# Design review: a nanobody against a Lysobacter DUF4242 protein

The starting design is a 123-residue nanobody that sits across loops and helices of its target, a DUF4242 domain-containing protein from Lysobacter.

Target sequence: MPRYLIERAFAADLAIPAGGEGARDCARIASINGDSGVNWLHSYVSADRRRTFCIYDAPSPEAIRQAARRNGLPVASIIEISDLSPFFYF

Starting design: QVQLVESGGGLVQAGGSLRLSCAASGSVSNITNMGWYRQAPGKERELVAAIISGFLKLYADSVKGRFTISRDNAKNTVYLQMNSLKPEDTAVYYCNFEIYDEDDEDGETYDYWGKGTPVTVSS

Predicted structure:
């Protein structure tokens, strides 16, 4: 399954809830993603908290965009990626 | 089909508080985002606060620490608690819901806007 890097841009600083409330919200996002055939692997938040960079496995960019619409999450760009590691050539 | 009704606006003295409410009428599912925007005379409409994906909260720099956005999913209602109000907060406040339409062939989202509720902060 192809892997993608998704940039999301927000109009203001993110205030991400801590603890159990945040866990429930992430579980809901993961469930919607599963229904759309995409797998959320990891996310990074920029230092200014205005952008996220999310790593997904998905069948296509359109599947990612549909999952984002269902979740209400913005998409600034989608770039197909692959791993690069010093062990790749071994 | 979906109508948004704002309430809670009015006249208040500087330093005062107001609580805005916005409720969706009708049968509504799949609300993805809720937000408050404002427009002062002669200015462009600007974001005040939003709840993204049901939990991620955004606040404009000018309102951080003074305003709090919250929601009641059972009533499809979003709130804006406005404390320590300043004359520069004077504007018409609009609520916005973004709704995902699962019945649409393309699976698109649609924005709905209220008619606005005026807020005046006197010095």

The binder's CDR2 runs along the target's Phe10–Ala15 loop and reaches the helix carrying Asp25, Arg28 and Ile29. CDR1 rests on target Asn71 and Gly72, while CDR3 meets Arg69 and Arg70. From the framework, binder Lys64 forms a salt bridge with target Asp13.

All structures are predicted, and each change's effect is inferred from the modelled interface rather than measured. Numbering is sequential along each chain and follows no antibody scheme. Substitutions are made in the binder, on the running best, and carry forward only if computed binding goes up.

## 1. Thr32Ile, Phe55Ile, Leu58Gln

Binder Thr32 rests on target Asn71 and Gly72, Phe55 on target Pro17, Asp25 and Ile29, and Leu58 on target Phe10, Ala12 and Leu14. Computed binding goes down sharply from the start, and the model cannot place the binder reliably. Polar glutamine may suit the hydrophobic patch poorly, though its effect is not isolated.

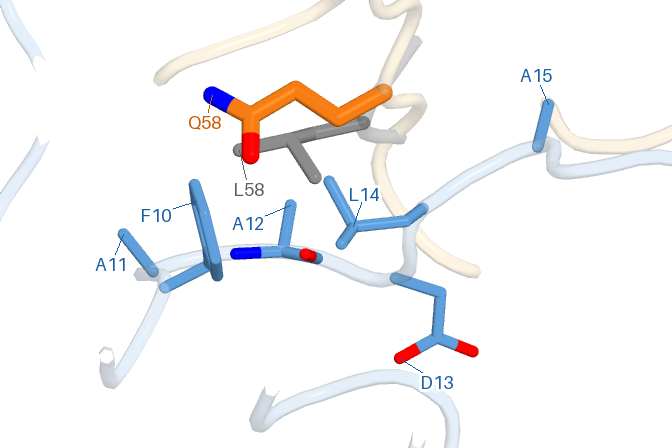
Leu58Gln beside target Phe10, Ala12 and Leu14, with the old side chain gray, the new one orange and target residues blue. These views use one predicted model apiece and draw its polar contacts as dashes; a bond that most other predictions lack is treated as absent in the text.

## 2. Ser53Ile, Phe55Gly, Lys57Trp

Binder Ser53 hydrogen-bonds with target Arg28 and Asn71 and touches Leu73. Phe55 lies against the target's Ile29 helix, and Lys57 pairs backbones with target Ala15. Against the running best, computed binding goes down.

Trp57 keeps the backbone bond and adds packing with target Ala15, Pro17 and Glu21. However, Ile53 loses the serine's hydrogen bonds, Gly55 only grazes the target, and CDR1 loses some packing. These losses probably outweigh the gains.

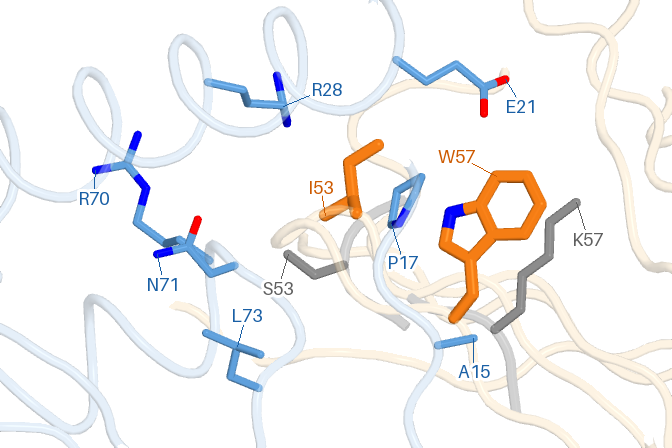
Ser53Ile and Lys57Trp with target Ala15, Pro17, Glu21, Arg28 and Asn71.

## 3. Ser53Trp, Phe55Tyr, Glu108Gln

Ser53 bonds to the backbone of target Asn71, Phe55 covers target Ile29, and Glu108 brushes target Arg69. Computed binding falls far below the running best, with no dependable pose. Tryptophan may be too bulky for the serine's place.

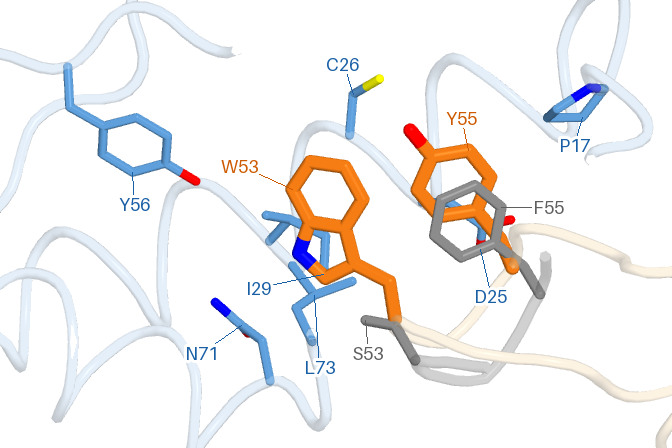
Ser53Trp and Phe55Tyr near target Asp25, Ile29, Asn71 and Leu73.

## 4. Thr32Trp, Ser53His, Tyr59Lys

Binder Thr32 and Ser53 both meet target Asn71, while Tyr59 lightly touches target Ala12 and Asp13. This design sends computed binding steeply down. Its placement is uncertain, so crowding around target Asn71 is only a possible cause.

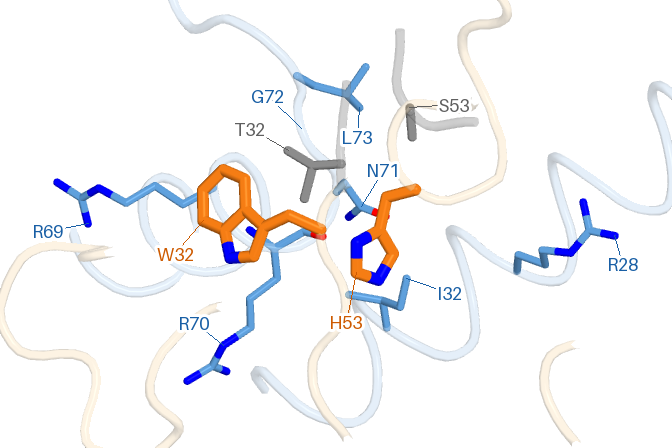
Ser53His and Thr32Trp around target Asn71, Gly72 and Leu73.

## 5. Gly54Ala, Leu58Arg, Gly107Asp

Gly54 grazes target Arg28, Leu58 covers the target's Phe10 patch, and the Gly107 backbone bonds to target Arg69. Computed binding goes down by a wide margin, and no clear pose emerges. Putting a charged arginine against a hydrophobic patch is plausibly costly.

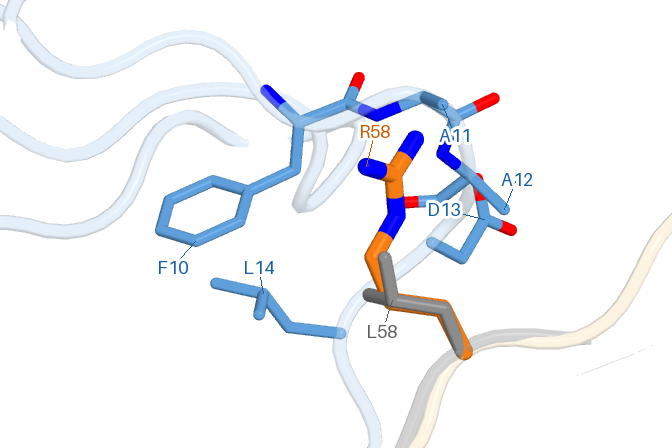
Leu58Arg, laid onto the earlier design's pose, beside target Phe10 through Leu14.

## 6. Leu56Arg, Asp106Asn, Thr109Asn

Leu56 contacts target Leu14, and Thr109 leans on target Arg69, which binder Asp106 just reaches. Relative to the running best, computed binding goes down. The new contacts are unresolved, but the added net positive charge may be unwelcome at this arginine-rich site.

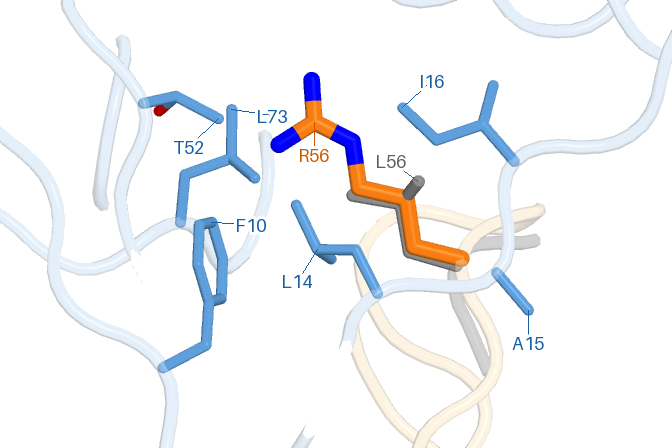
Leu56Arg with target Phe10, Leu14 and Leu73.

## 7. Ser53Leu, Phe55Asn, Tyr100Asp

Ser53 bonds to target Asn71, Phe55 meets target Ile29, and Tyr100 lies against target Arg69 and Arg70. Computed binding drops heavily, leaving no trustworthy pose. Aspartate could complement the arginines, but losing two aromatic rings and the serine hydroxyl may cost more.

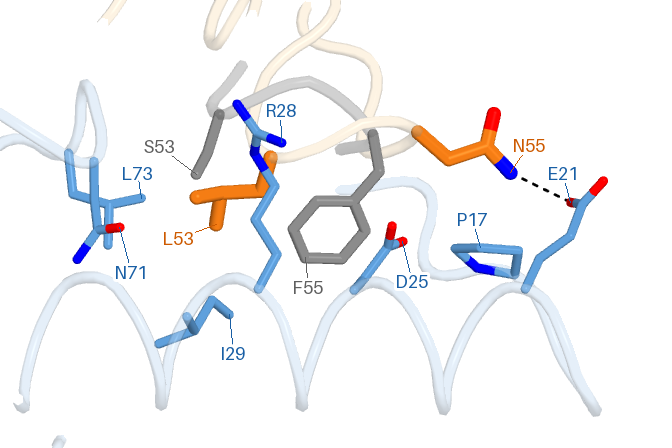
Ser53Leu and Phe55Asn near target Asp25, Arg28, Ile29 and Asn71.

## 8. Leu56Phe, Leu58Ile, Tyr100Ile

Both leucines touch target Leu14, and Tyr100 rests on target Arg69 and Arg70. Computed binding goes far down, and the binder's position is unclear. All the replacements are hydrophobic, which suggests that side-chain shape matters too.

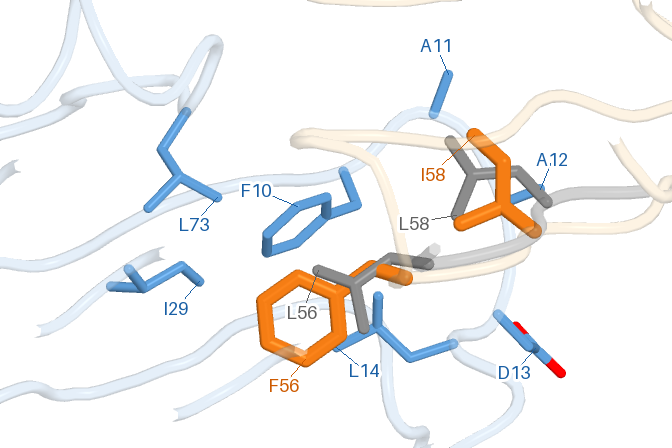
Leu58Ile and Leu56Phe beside target Phe10, Leu14, Ile29 and Leu73.

## 9. Ser53Tyr, Gly54Leu, Thr109Tyr

Binder Ser53 and Gly54 sit by target Arg28, while Thr109 contacts target Arg69. The result is a large fall in computed binding, without a reliable pose. The CDR2 turn may lack room for two large side chains.

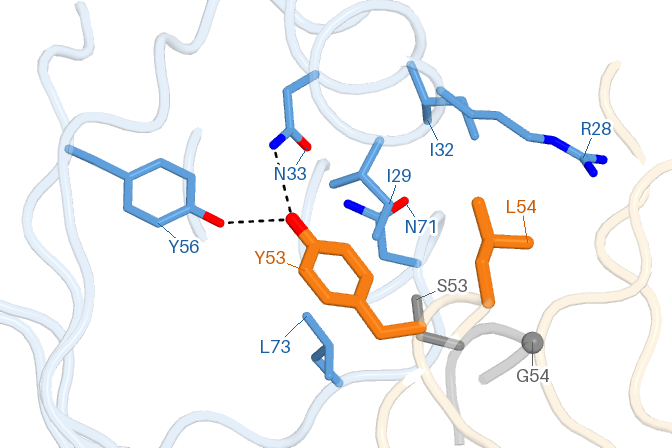
Ser53Tyr and Gly54Leu with target Arg28, Ile29, Ile32 and Asn71.

## 10. Asn33Ile, Phe55Ile, Thr109Glu

Asn33 touches target Gly72 and hydrogen-bonds to its backbone. Phe55 meets target Pro17, Asp25 and Ile29, and Thr109 rests on target Arg69. Computed binding goes up sharply, and all three substitutions enter the running best.

Ile33 still touches target Gly72, without the hydrogen bond, and Ile55 settles against target Asp25, Arg28 and Ile29. Glu109 only brushes target Arg69. Elsewhere, binder Ile52 gains packing with target Phe10 and Gly72, as does framework Leu47 with target Ala11. Ser53 loses its bond to target Arg28 and its contact with Leu73, and binder Gly107 loses its bond to target Arg69.

Better nonpolar packing probably outweighs the lost bonds, though no single substitution can take the credit. Phe55Ile also appears in design 1, so the accompanying changes matter.

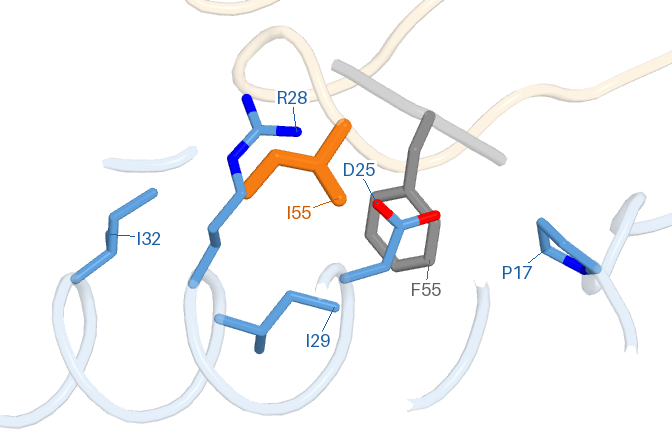
Phe55Ile beside target Pro17, Asp25, Arg28 and Ile29.

## 11. Gly54Ala, Leu58Pro, Asp106Arg

Gly54 and Asp106 skim target Arg28 and Arg69 respectively, and Leu58 covers the target's Phe10 patch. Compared with design 10, computed binding goes down greatly. No pose is dependable, but proline could distort the binder strand that pairs with the target loop.

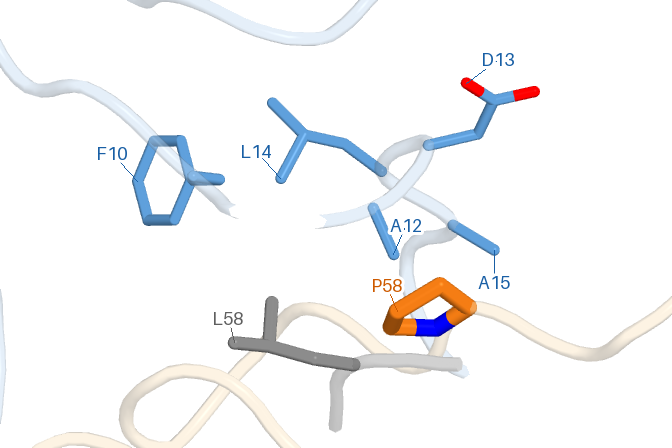
Leu58Pro with target Phe10, Ala12, Leu14 and Ala15.

## 12. Leu58Ile, Tyr100Trp, Gly107Pro

Leu58 contacts target Phe10, Ala12 and Leu14. In the running best, Tyr100 hydrogen-bonds to target Gln66 and lies on Arg69 and Arg70, while binder Gly107 grazes target Arg69. Computed binding falls steeply.

Ile58 meets target Ala12, Asp13 and Leu14 but misses Phe10. Trp100 keeps only target Arg70, and Pro107 makes no lasting contact. Lost contacts at both 58 and 100 probably contribute.

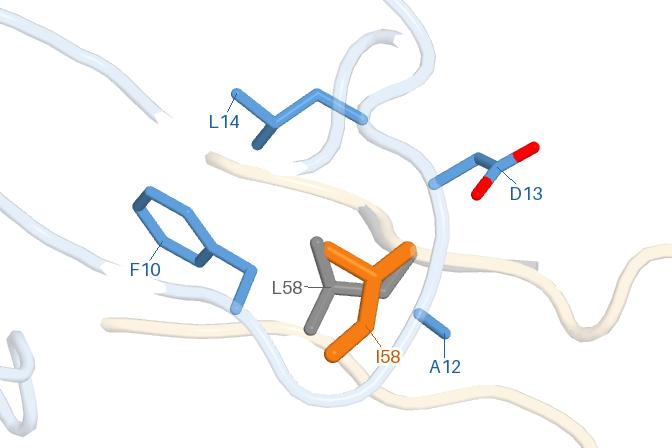
Leu58Ile beside target Phe10, Ala12, Asp13 and Leu14.

## 13. Ile52Thr, Ser53Ala, Leu56Phe

Ile52 spans target Phe10, Gly72 and Leu73, Ser53 bonds to target Asn71, and Leu56 now rests on target Ile29. Computed binding ends far below the running best.

Phe56 reaches target Phe10, Leu14 and Leu73, but Thr52 retains only target Gly72. Ala53 bonds through its backbone to target Arg28 and merely touches Asn71, while binder Thr32 loses its packing. The new contacts apparently cannot replace those lost around target Asn71–Leu73.

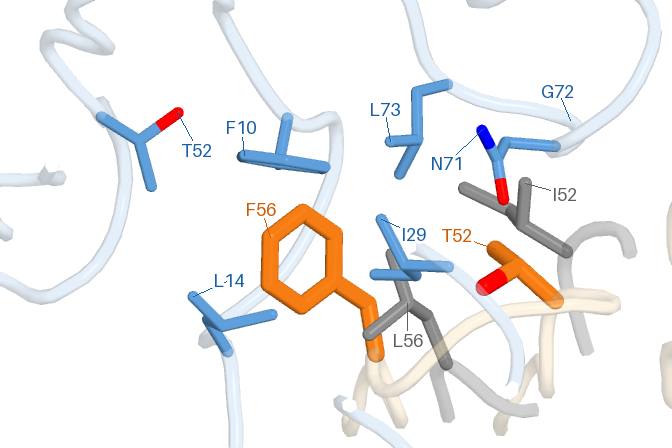
Ile52Thr and Leu56Phe with target Phe10, Leu14, Gly72 and Leu73.

## 14. Ser53Val, Leu56Met, Tyr100Asp

Ser53 and Tyr100 hydrogen-bond to target Asn71 and Gln66 respectively, and Leu56 touches target Ile29. Computed binding goes down markedly, with no settled pose. Losing the serine hydroxyl and tyrosine ring may be responsible.

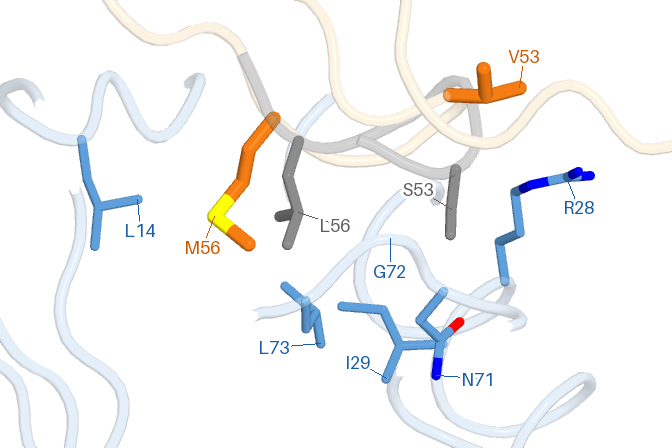
Leu56Met and Ser53Val near target Leu14, Ile29 and Asn71.

## 15. Thr32Ile, Ile33Asn, Ile55Val

Thr32 touches target Asn71 and Gly72, Ile33 target Gly72, and Ile55 target Asp25, Arg28 and Ile29. A large drop in computed binding follows.

Val55 keeps the same partners and Asn33 recovers its bond to target Gly72. However, binder Ile32 misses target Asn71, and Ile52 loses target Phe10 and Gly72. This mirrors design 10 and suggests, without isolating it, that Ile33 helps seat Ile52.

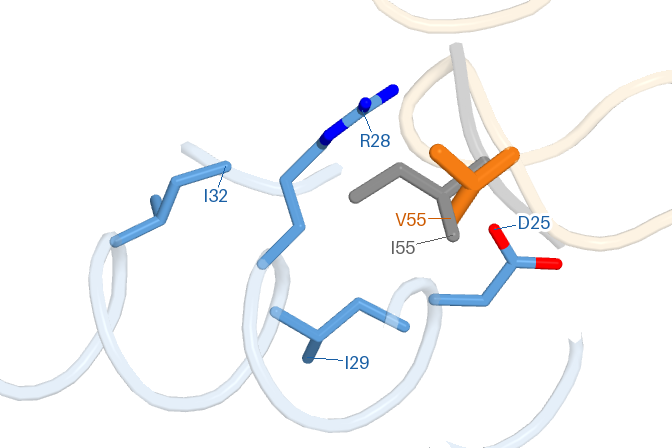
Ile55Val against target Asp25, Arg28, Ile29 and Ile32.

## 16. Thr32Asp, Ser53Arg, Leu58Val

Thr32 and Ser53 meet target Asn71, and Leu58 lies on the target's Phe10 patch. These substitutions take computed binding far down and leave the pose uncertain. The new charges may be hard to bury, and valine may be too short for the patch.

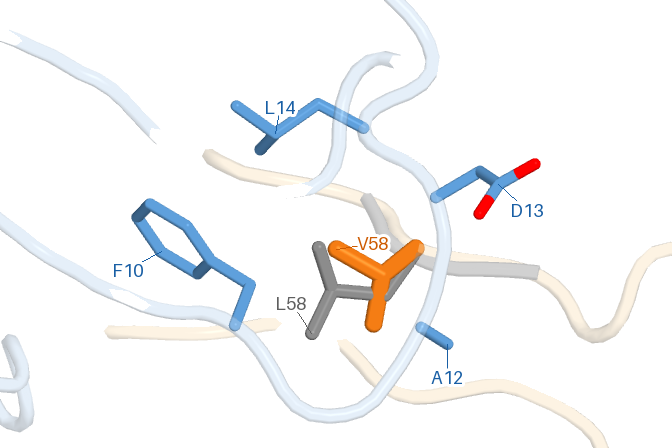
Leu58Val, laid onto the earlier design's pose, with target Phe10, Ala12 and Leu14.

## 17. Ser53Asp, Leu58Val, Tyr59Arg

Ser53 bonds to target Asn71, and Leu58 covers target Phe10. Tyr59 now pairs backbones with target Asp13 and touches Ala15. Computed binding goes down heavily, with no reliable placement. Aspartate normally cannot donate a side-chain hydrogen bond as serine does, which may compound poorer packing along the loop.

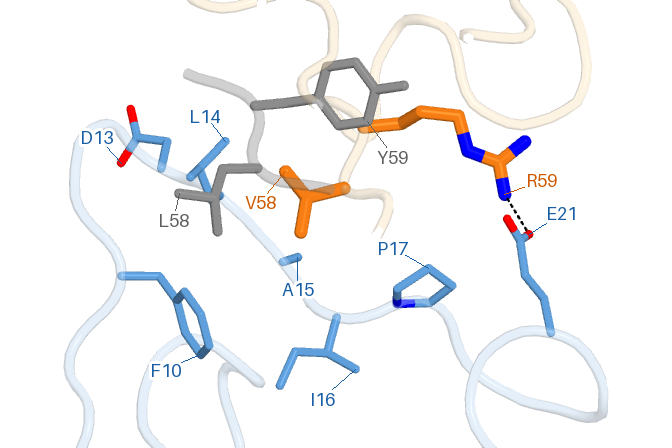
Leu58Val and Tyr59Arg beside target Phe10, Asp13, Leu14 and Ala15.

## 18. Glu102Asp, Glu105Asp, Asp106Tyr

Glu102 forms a salt bridge with target Arg70, Glu105 has no stable partner, and Asp106 skims target Arg69. Computed binding goes up, and all three substitutions are kept.

Asp102 retains the salt bridge and adds a hydrogen bond to target Gln66, against which binder Tyr100 now also packs. Neither Asp105 nor Tyr106 holds a target contact. The shorter acid at 102 is thus the likeliest contributor, although the others could affect loop shape.

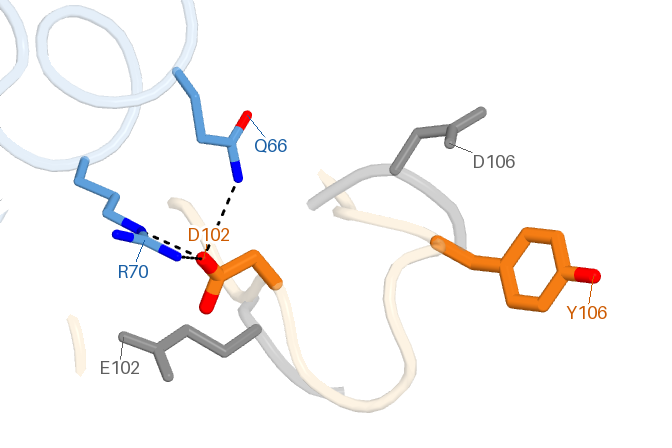
Glu102Asp and Asp106Tyr with target Gln66 and Arg70.

## The final design and what the target favors

Design 18 is the best overall, with computed binding far above the start and a confidently predicted interface. It carries Asn33Ile, Phe55Ile, Glu102Asp, Glu105Asp, Asp106Tyr and Thr109Glu.

Final design: QVQLVESGGGLVQAGGSLRLSCAASGSVSNITIMGWYRQAPGKERELVAAIISGILKLYADSVKGRFTISRDNAKNTVYLQMNSLKPEDTAVYYCNFEIYDDDDDYGEEYDYWGKGTPVTVSS

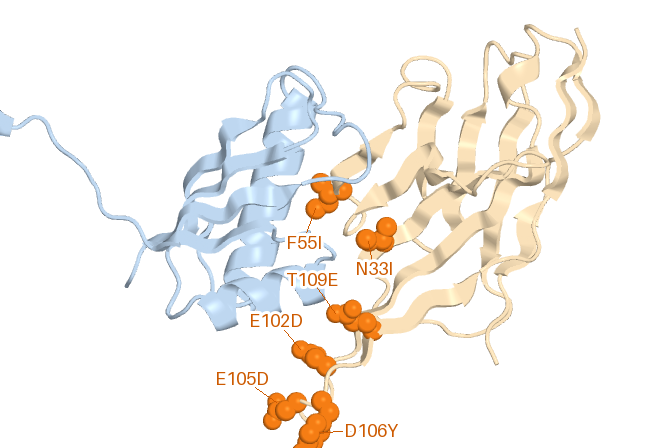
The final complex, with the target pale blue, the binder pale orange and side chains that differ from the start as orange spheres.

The predictions favor a closely fitted aliphatic center: Ile33 on target Gly72, Ile52 across target Phe10, Gly72 and Leu73, Ile55 and Leu56 on target Ile29, and Leu58 on target Phe10, Ala12 and Leu14. Beside it, they favor small hydroxyl residues, Thr32 and Ser53, at target Asn71. The backbones of binder Lys57 and Tyr59 pair with target Ala15 and Asp13, and framework Lys64 keeps its salt bridge.

In CDR3, they favor an aromatic residue supported by acids. Tyr100 spans target Gln66, Arg69 and Arg70, Asp102 pairs with target Arg70, and Glu109 forms a salt bridge with target Arg69 in the final model.

Because substitutions always come in groups, each preference is an inference. Every design that replaces binder Thr32, Ser53, Gly54, Leu56, Leu58 or Tyr100 lowers computed binding, even when the replacement is conservative. The predictions favor keeping these residues, and avoiding bulk in the CDR2 turn, charge in the hydrophobic center, and hydrogen bonds gained at the expense of packing.